The target is a bacterial ABM domain-containing protein, with the sequence: MILIITRMKVVSEKRRELSQAIASLSSSIKTEKGCRRCDFCQSIDDENRLFLLEEWDTQENLMAHMKSEHFRVIRGAMNLLTEPYERVFHTVFHPKGMEGI

The starting nanobody, numbered sequentially along its chain, is: EVQLVESGGGVVQPGGSLRLSCAASGFTFWLSQMYWYRQAAGIERELIASIQFDGYARYVKSVKGRFTISRDNSENTMYLQMNSLRAEDTGLYYCAKDKGNRQYFGERAASELDYWGQGTLVTVSS

Predicted structure:
């Protein structure tokens, strides 16, 4: 399982445009093979701090997503902003499902 | 363990070209953003270029249009093609990364990076 956390800081003037683009794309990404989670979030204490939370079941399915048009569009939307952002990848294991290996 | 090994440095005349390589091991290369820094004698390391996992590149003004960063994820290798070299490009060139598997869009100070190669020397002289 691969967890991806994308952290964005958007200027107030661009928040609606970026949020609408990401919300539309996250709905489409949820239907891709291997996507277990694609949640778009906003910080309660800073409306300009946005997050995209993704879970992918395998490296193979994540790599297929990264070659997709959805990925190109979402990165393009993020790259229109002049504020710094980051996308962090984690390998994660589910508790209890790992017993007996 | 993380290892970064630079190569391809040398002596070249002004206007010449060099291609640097950074061989990487001990981490998931294709998930990592990679960086080139340079250090002239007596000054701190300066960022030159960065490249995200899919080849999206950024450059500082002083090298934009002259240098090209690239990567081959199947060979775990990053490259720096340097064209139209100038005397001020002389220095020790390092590849670097942080601890995480991340793609960062923005400026990175050298103090924010955790792993460094040994450097490869580029000398531009007539």
């Amino acid at each position: 399982m691969i967890l991806i956390i994308t952290r964005m800081k958007v200027v107030s003037e661009k928040r609606r445009e970026l949020s609408q683009a990401i919300a539309s794309l996250s709905s489409s990404i949820k239907t891709e093979k291997g996507c277990r989670r694609c949640d778009f979030c906003q910080s309660i204490d800073d409306e300009n701090r946005l997050f995209l939370l993704e879970e992918w079941d395998t490296q193979e399915n994540l790599m297929a997503h990264m070659k997709s048009e959805h990925f190109r569009v979402i990165r393009g939307a993020m790259n229109l902003l002049t504020e710094p952002y980051e996308r962090v990848f984690h390998t994660v294991f589910h508790p209890k499902g790992m017993e007996g290996i | 363990e993380v290892q970064l090994v630079e190569s391809g440095g040398g002596v070249v005349q002004p206007g010449g070209s060099l291609r640097l390589s950074c061989a990487a091991s001990g981490f998931t290369f294709w998930l990592s953003q990679m960086y080139w820094y340079r250090q002239a004698a007596g000054i701190e390391r300066e960022l030159i270029a960065s490249i995200q996992f899919d080849g999206y590149a950024r450059y500082v003004k002083s090298v934009k249009g002259r240098f090209t960063i690239s990567r081959d994820n199947s060979e775990n290798t990053m490259y720096l093609q340097m064209n139209s070299l100038r005397a001020e490009d002389t220095g020790l060139y390092y590849c670097a990364k942080d601890k995480g598997n991340r793609q960062y869009f923005g400026e990175r100070a050298a103090s924010e990076l955790d792993y460094w190669g040994q450097g490869t020397l580029v000398t531009v002289s007539s």

All structures here are models, and every effect on binding is predicted from them, not measured.

The first trial makes the mutation Trp30→Leu in the nanobody's CDR1, where the indole rests against the target's helical residues Gln59 and Leu62. The change is predicted to be tolerated, and the starting design remains the running best. Leucine still reaches Gln59 and trades Leu62 for Met63, suggesting that a smaller hydrophobic group can also serve on this surface.

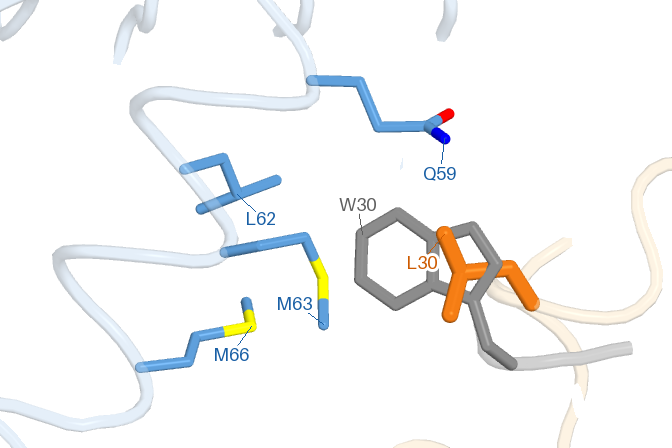
Trp30→Leu beside target Gln59, Leu62, Met63 and Met66, with the old side chain gray, the new one orange and target residues blue. In every panel, a dashed line is a polar contact in that particular model; the text follows the consensus of the predictions, so the two can differ.

The second trial combines Tyr56→Glu in CDR2 with Arg102→Trp and Phe105→Leu in CDR3. Tyr56 lies against target Arg75, Arg102 forms a salt bridge with target Glu86 and touches Val88, and Phe105 meets target Tyr85 through packing and a backbone hydrogen bond. The variant is a poorer predicted binder and is dropped. It cannot be placed reliably on the target. Losing the salt bridge may contribute, but the mutations cannot be judged separately here.

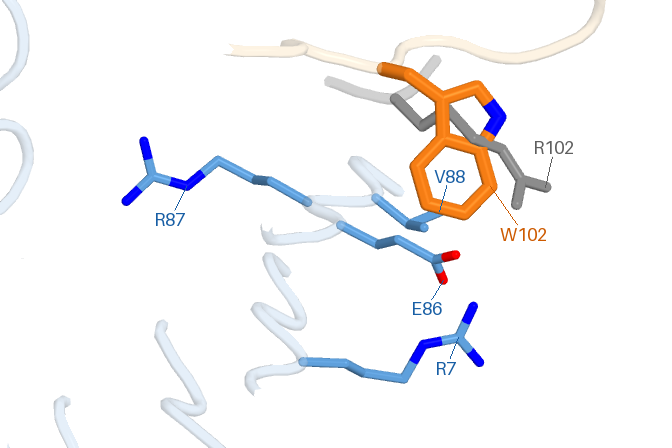
Arg102→Trp with target Arg7, Glu86, Arg87 and Val88.

Asp54→Tyr replaces a CDR2 carboxylate that pairs with the target's helical Arg75. This mutation is predicted to be damaging and is not kept. The modeled binding position is uncertain, but a neutral, bulky ring cannot reproduce the salt bridge, which probably helps anchor the loop.

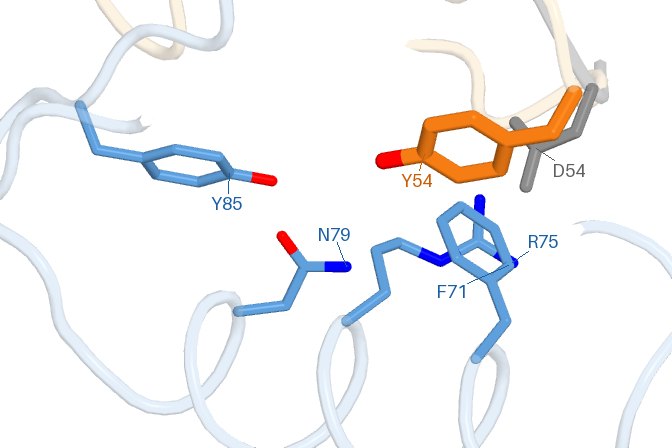
Asp54→Tyr laid onto the earlier design's pose, near target Phe71, Arg75, Asn79 and Tyr85.

Trp30→Ser, Asn101→Phe and Arg102→Val are tried together. Trp30 touches target Gln59 and Leu62, Asn101 lies against target Phe89 and hydrogen-bonds to it backbone to backbone, and Arg102 engages target Glu86 and Val88. The result is a poorer predicted binder, so the starting design stays. No dependable complex emerges, perhaps because contacts with the target's helix and strand are disturbed at once.

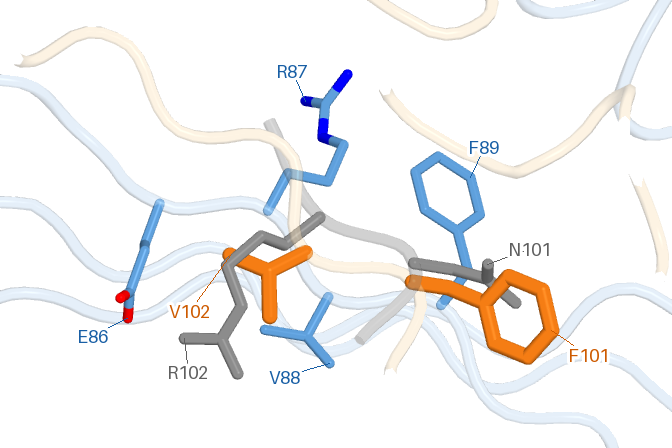
Arg102→Val and Asn101→Phe along target Glu86, Arg87, Val88 and Phe89.

The fifth trial, Leu113→Ile, alters a CDR3 residue that has no lasting contact with the target. It is predicted to be neutral, leaving the running best unchanged. Isoleucine also stays out of the interface, so this conservative exchange presumably has little to affect.

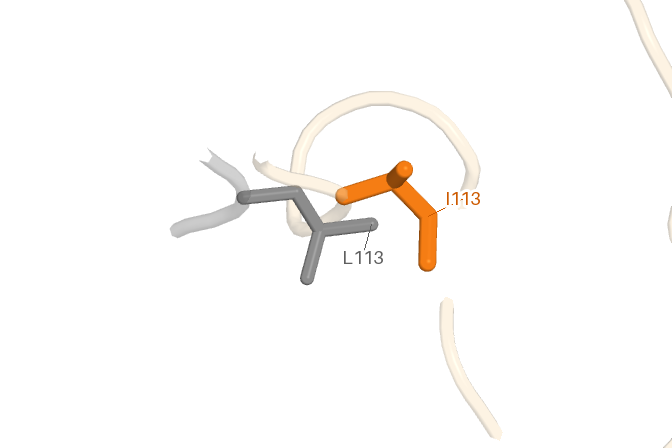
Leu113→Ile, with no target residue near enough to draw.

Gln103→Asn shortens a CDR3 residue that leans on target Phe89 and shares a main-chain hydrogen bond with target Arg87. This variant is a better predicted binder and becomes the running best. Asparagine retains the hydrogen bond but gives up Phe89, while the binder's Phe53 gains contact with Arg87. The shorter side chain may let the neighboring loops settle more comfortably against the strand.

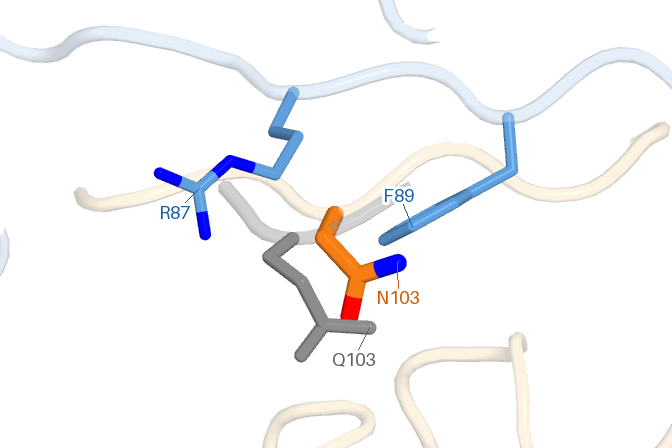
Gln103→Asn beside target Arg87 and Phe89.

In CDR2, Phe53→Asp exchanges a ring lying among target Met66, Phe71, Arg87 and Phe89 for a small acid. The substitution is predicted to be damaging and is set aside. Aspartate keeps Met66 and forms salt bridges with target Arg75 and Arg87, but the aromatic contacts disappear and binder Tyr56 parts from Arg75. Charge pairing apparently cannot compensate for uncovering this hydrophobic patch.

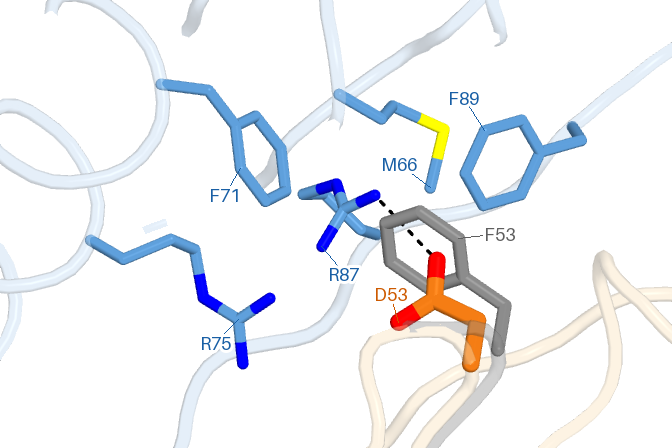
Phe53→Asp among target Met66, Phe71, Arg75, Arg87 and Phe89.

Arg102→Asp reverses the charge of the residue that pairs with target Glu86 and lies over Val88. The variant, a poorer predicted binder, is not carried forward. Its placement is unresolved, although an aspartate would plausibly repel Glu86 and be too short to cover Val88.

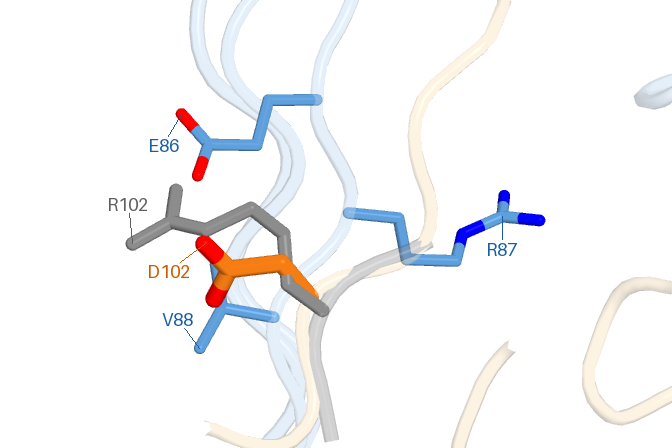
Arg102→Asp near target Glu86, Arg87 and Val88.

The ninth trial takes Phe105→Leu alone. In the running best, this phenylalanine touches target Arg75 and Tyr85 and bonds through its backbone to the latter. The mutation is predicted to be tolerated, without displacing the running best. Leucine retains only the packing against Tyr85, while binder Arg102 and Tyr104 gain packing against target Glu86. These shifts may offset one another, and the ring appears dispensable.

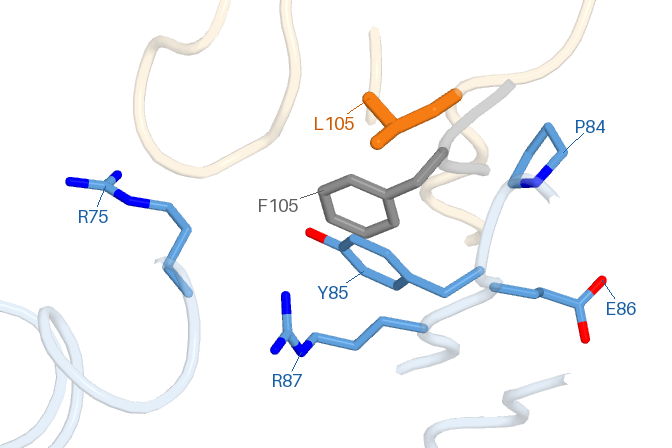
Phe105→Leu with target Arg75, Pro84, Tyr85, Glu86 and Arg87.

The next trial joins Trp30→Phe, Gln52→Glu and Phe53→Trp. Trp30 now covers target Gln59, Leu62, Met63 and Met66, Gln52 in CDR2 only grazes target Arg75, and Phe53 contacts target Met66, Phe71, Arg87 and Phe89. Together they give a far better predicted binder, and all three enter the running best.

Phe30 covers the same helical residues, and Glu52 forms a salt bridge with Arg75. Trp53 exchanges Arg87 for Leu62 while keeping its other partners, and binder Asp54 gains contact with Met66. The added charge pair and fuller coverage of the hydrophobic patch are both plausible causes, but no single mutation can be credited.

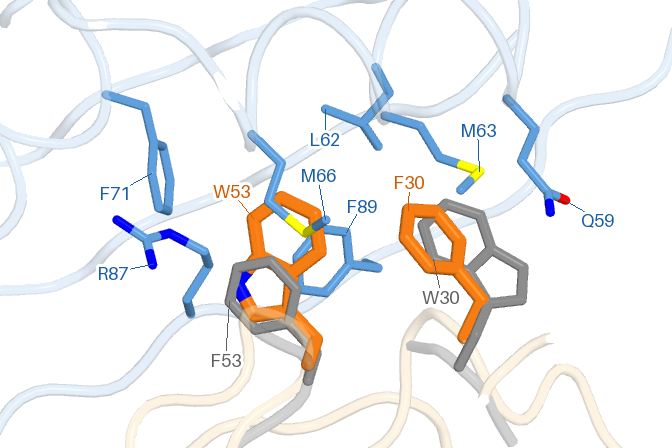
Phe53→Trp and Trp30→Phe against target Gln59, Leu62, Met63, Met66, Phe71, Arg87 and Phe89.

Leu31→Asp puts a charge at a CDR1 position that rests on target Phe89. Predicted to be damaging, it is discarded. Aspartate still touches Phe89, but binder Phe30 loses target Met66. Although binder Glu52 gains a hydrogen bond to target Tyr85 and Arg102 gains packing against target Glu86, the cost of stripping water from a carboxylate beside a nonpolar ring probably dominates.

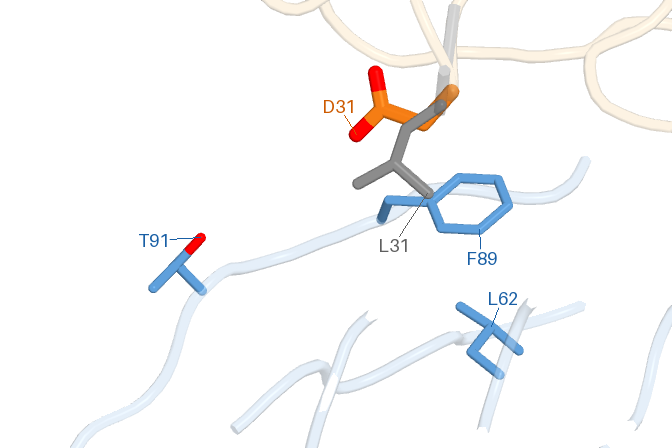
Leu31→Asp near target Leu62, Phe89 and Thr91.

With Arg102→Ser, a small hydroxyl-bearing residue replaces one whose steady contact in the current model is target Val88. This is a far poorer predicted binder, and arginine stays. Serine touches and hydrogen-bonds to target Glu86, and binder Glu52 again bonds to target Tyr85, but the Val88 contact is lost. Arginine's reach, along with its positive charge near Glu86, seems to matter more than the new bonds.

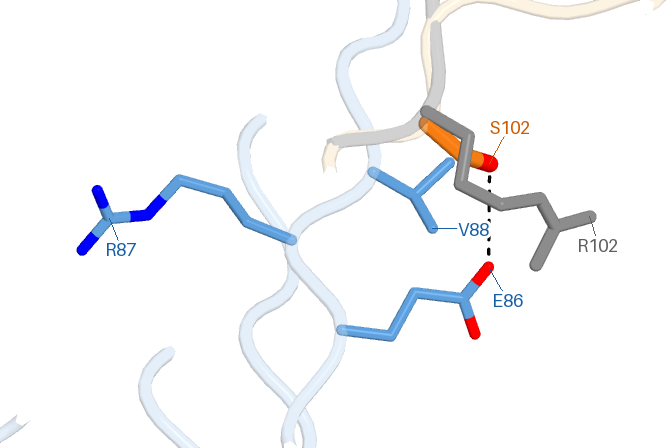
Arg102→Ser beside target Glu86, Arg87 and Val88.

The thirteenth trial, Tyr104→Trp, enlarges the CDR3 ring that sits on Pro84 in a target loop. It is predicted to be severely damaging and is not adopted. Tryptophan keeps Pro84 and also reaches target Tyr85 and Glu86, so the contacts alone do not explain the decline.

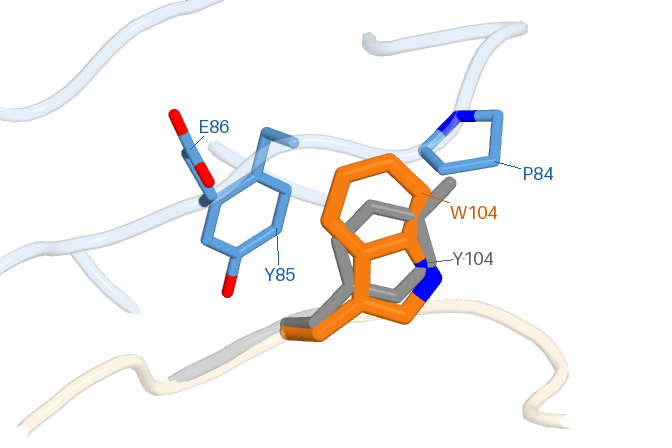
Tyr104→Trp with target Pro84, Tyr85 and Glu86.

Phe30→Leu, Arg102→Leu and Gly106→Gln follow as a set. Phe30 spans target Gln59, Leu62, Met63 and Met66, Arg102 lies on target Val88, and Gly106 in CDR3 just brushes target Pro84. A far poorer predicted binder results, and the running best stands. The models give no trustworthy arrangement. Removal of Arg102 is a likely contributor, given its single substitutions, though the other mutations may add to the effect.

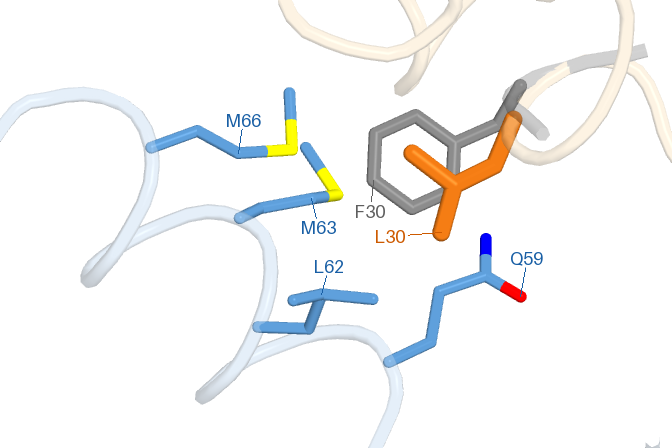
Phe30→Leu facing target Gln59, Leu62, Met63 and Met66.

Phe105→Ser introduces a small polar side chain where phenylalanine lies against target Tyr85 and pairs with its backbone. The mutation is predicted to be strongly advantageous and joins the running best. Serine preserves both interactions and adds a side-chain hydrogen bond to the Tyr85 backbone. Binder Glu52 now touches and hydrogen-bonds to Tyr85, while binder Arg58 comes near the similarly charged target Arg75. The hydroxyl bond and reduced bulk may allow a closer fit that outweighs this repulsion.

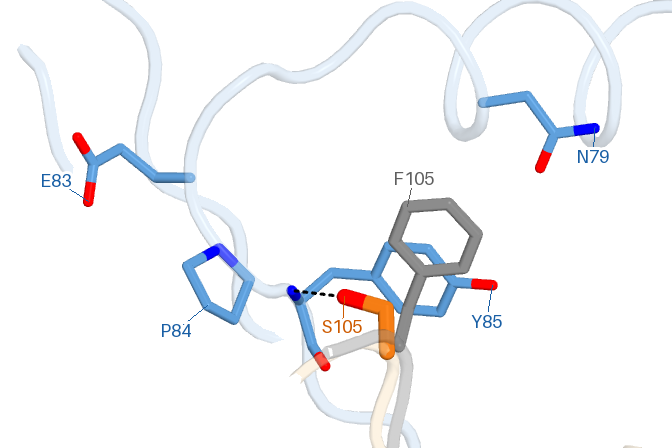
Phe105→Ser near target Asn79, Glu83, Pro84 and Tyr85.

The sixteenth trial makes Phe30→Trp, Ser105→Lys and Gly106→Ser, at positions that respectively cover the target helix from Gln59 to Met66, bond to target Tyr85 and skim target Pro84. The combination is predicted to be severely damaging and is dropped. Trp30 gains target Ile2 but loses Met66. Lys105 keeps its packing and backbone pairing with Tyr85, but its side chain bonds instead to the backbone of target Leu81. Ser106 settles on Pro84 as binder Tyr104 leaves it. Any of these rearrangements could be responsible.

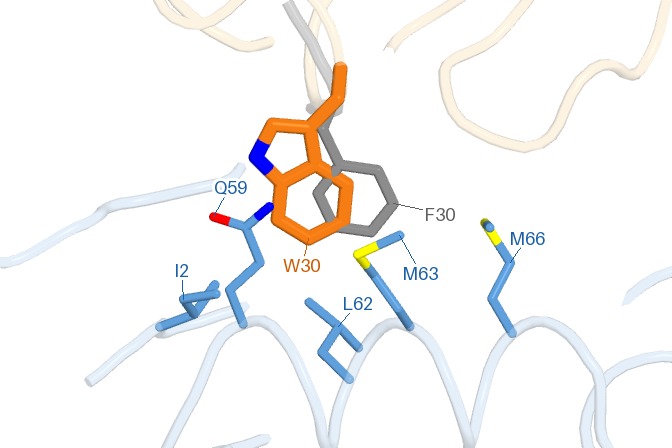
Phe30→Trp with target Ile2, Gln59, Leu62, Met63 and Met66.

Tyr104→Phe removes the hydroxyl from a ring now touching target Pro84 and Glu86. The exchange is predicted to be tolerated, and the running best keeps tyrosine. Phenylalanine makes the same contacts, which suggests, alongside the tryptophan result, that ring size and shape matter more than the hydroxyl.

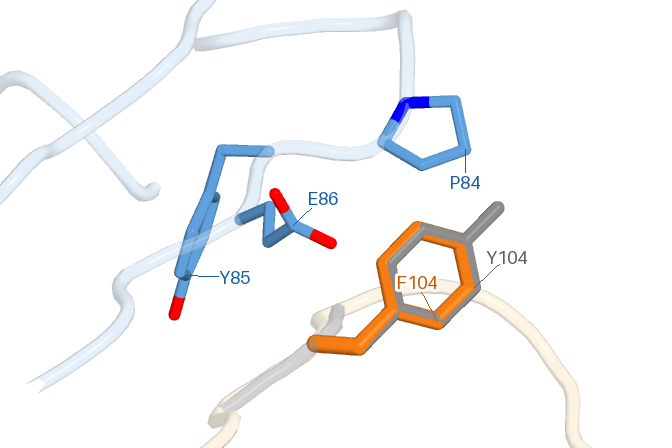
Tyr104→Phe beside target Pro84, Tyr85 and Glu86.

Another trial combines Phe30→Trp, Glu52→Gln and Ser105→Asn. Phe30 lies along the target helix, Glu52 engages target Arg75 and Tyr85, and Ser105 bonds to the Tyr85 backbone. This variant is a poorer predicted binder and is not retained. Trp30 hydrogen-bonds to target Gln59 but loses Met66, whereas Asn105 preserves serine's contacts and adds a bond to target Asn79. Gln52 makes no persistent contact, binder Tyr56 leaves Arg75 and Asn79, and binder Arg58 no longer approaches Arg75. A loosening of CDR2 is a plausible explanation, although no mutation is isolated.

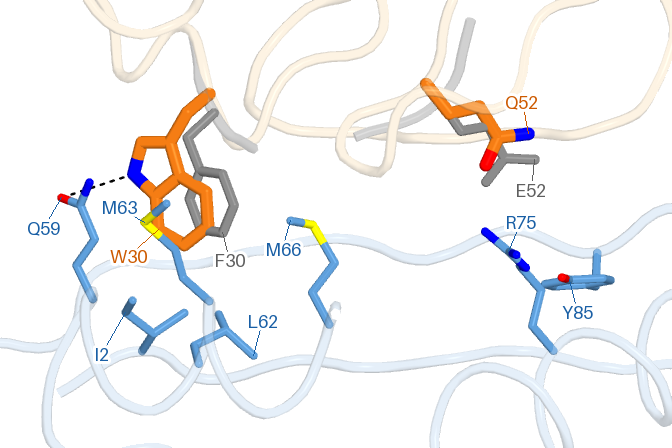
Phe30→Trp and Glu52→Gln with target Ile2, Gln59, Leu62, Met63, Met66, Arg75 and Tyr85.

The best design overall comes from the fifteenth trial and carries Trp30→Phe, Gln52→Glu, Phe53→Trp, Gln103→Asn and Phe105→Ser. It is a far better predicted binder than the starting nanobody, and its interface is modeled with confidence.

Its sequence is: EVQLVESGGGVVQPGGSLRLSCAASGFTFFLSQMYWYRQAAGIERELIASIEWDGYARYVKSVKGRFTISRDNSENTMYLQMNSLRAEDTGLYYCAKDKGNRNYSGERAASELDYWGQGTLVTVSS

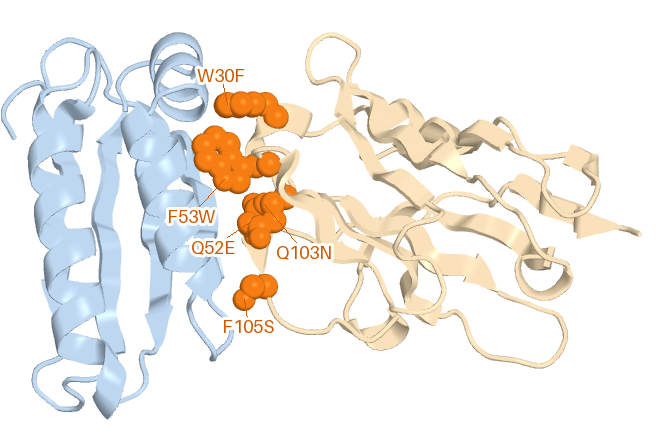
The whole final complex, with the target pale blue, the binder pale orange and side chains that differ from the start as orange spheres.

Against this target, the predictions favor hydrophobic side chains over the patch formed by its Leu62, Met63, Met66, Phe71 and Phe89, supplied here by binder Phe30, Leu31 and Trp53. Beside that patch they favor acids facing target Arg75, namely binder Asp54 and probably Glu52, with Tyr56 packed alongside. The support for Phe30, Glu52 and Trp53 in particular comes only from combined mutations.

Along the target's Tyr85 to Phe89 segment, the favored binder pairs backbones through CDR3 positions 101, 103 and 105. It has compact asparagines at 101 and 103 and a serine at 105, with a long, positive Arg102 over target Glu86 and Val88, and tyrosine or phenylalanine at 104 against target Pro84. The predictions argue against aspartate at binder positions 31 or 53, tyrosine at 54, tryptophan at 104 and the loss of Arg102, even where the replacement makes new contacts.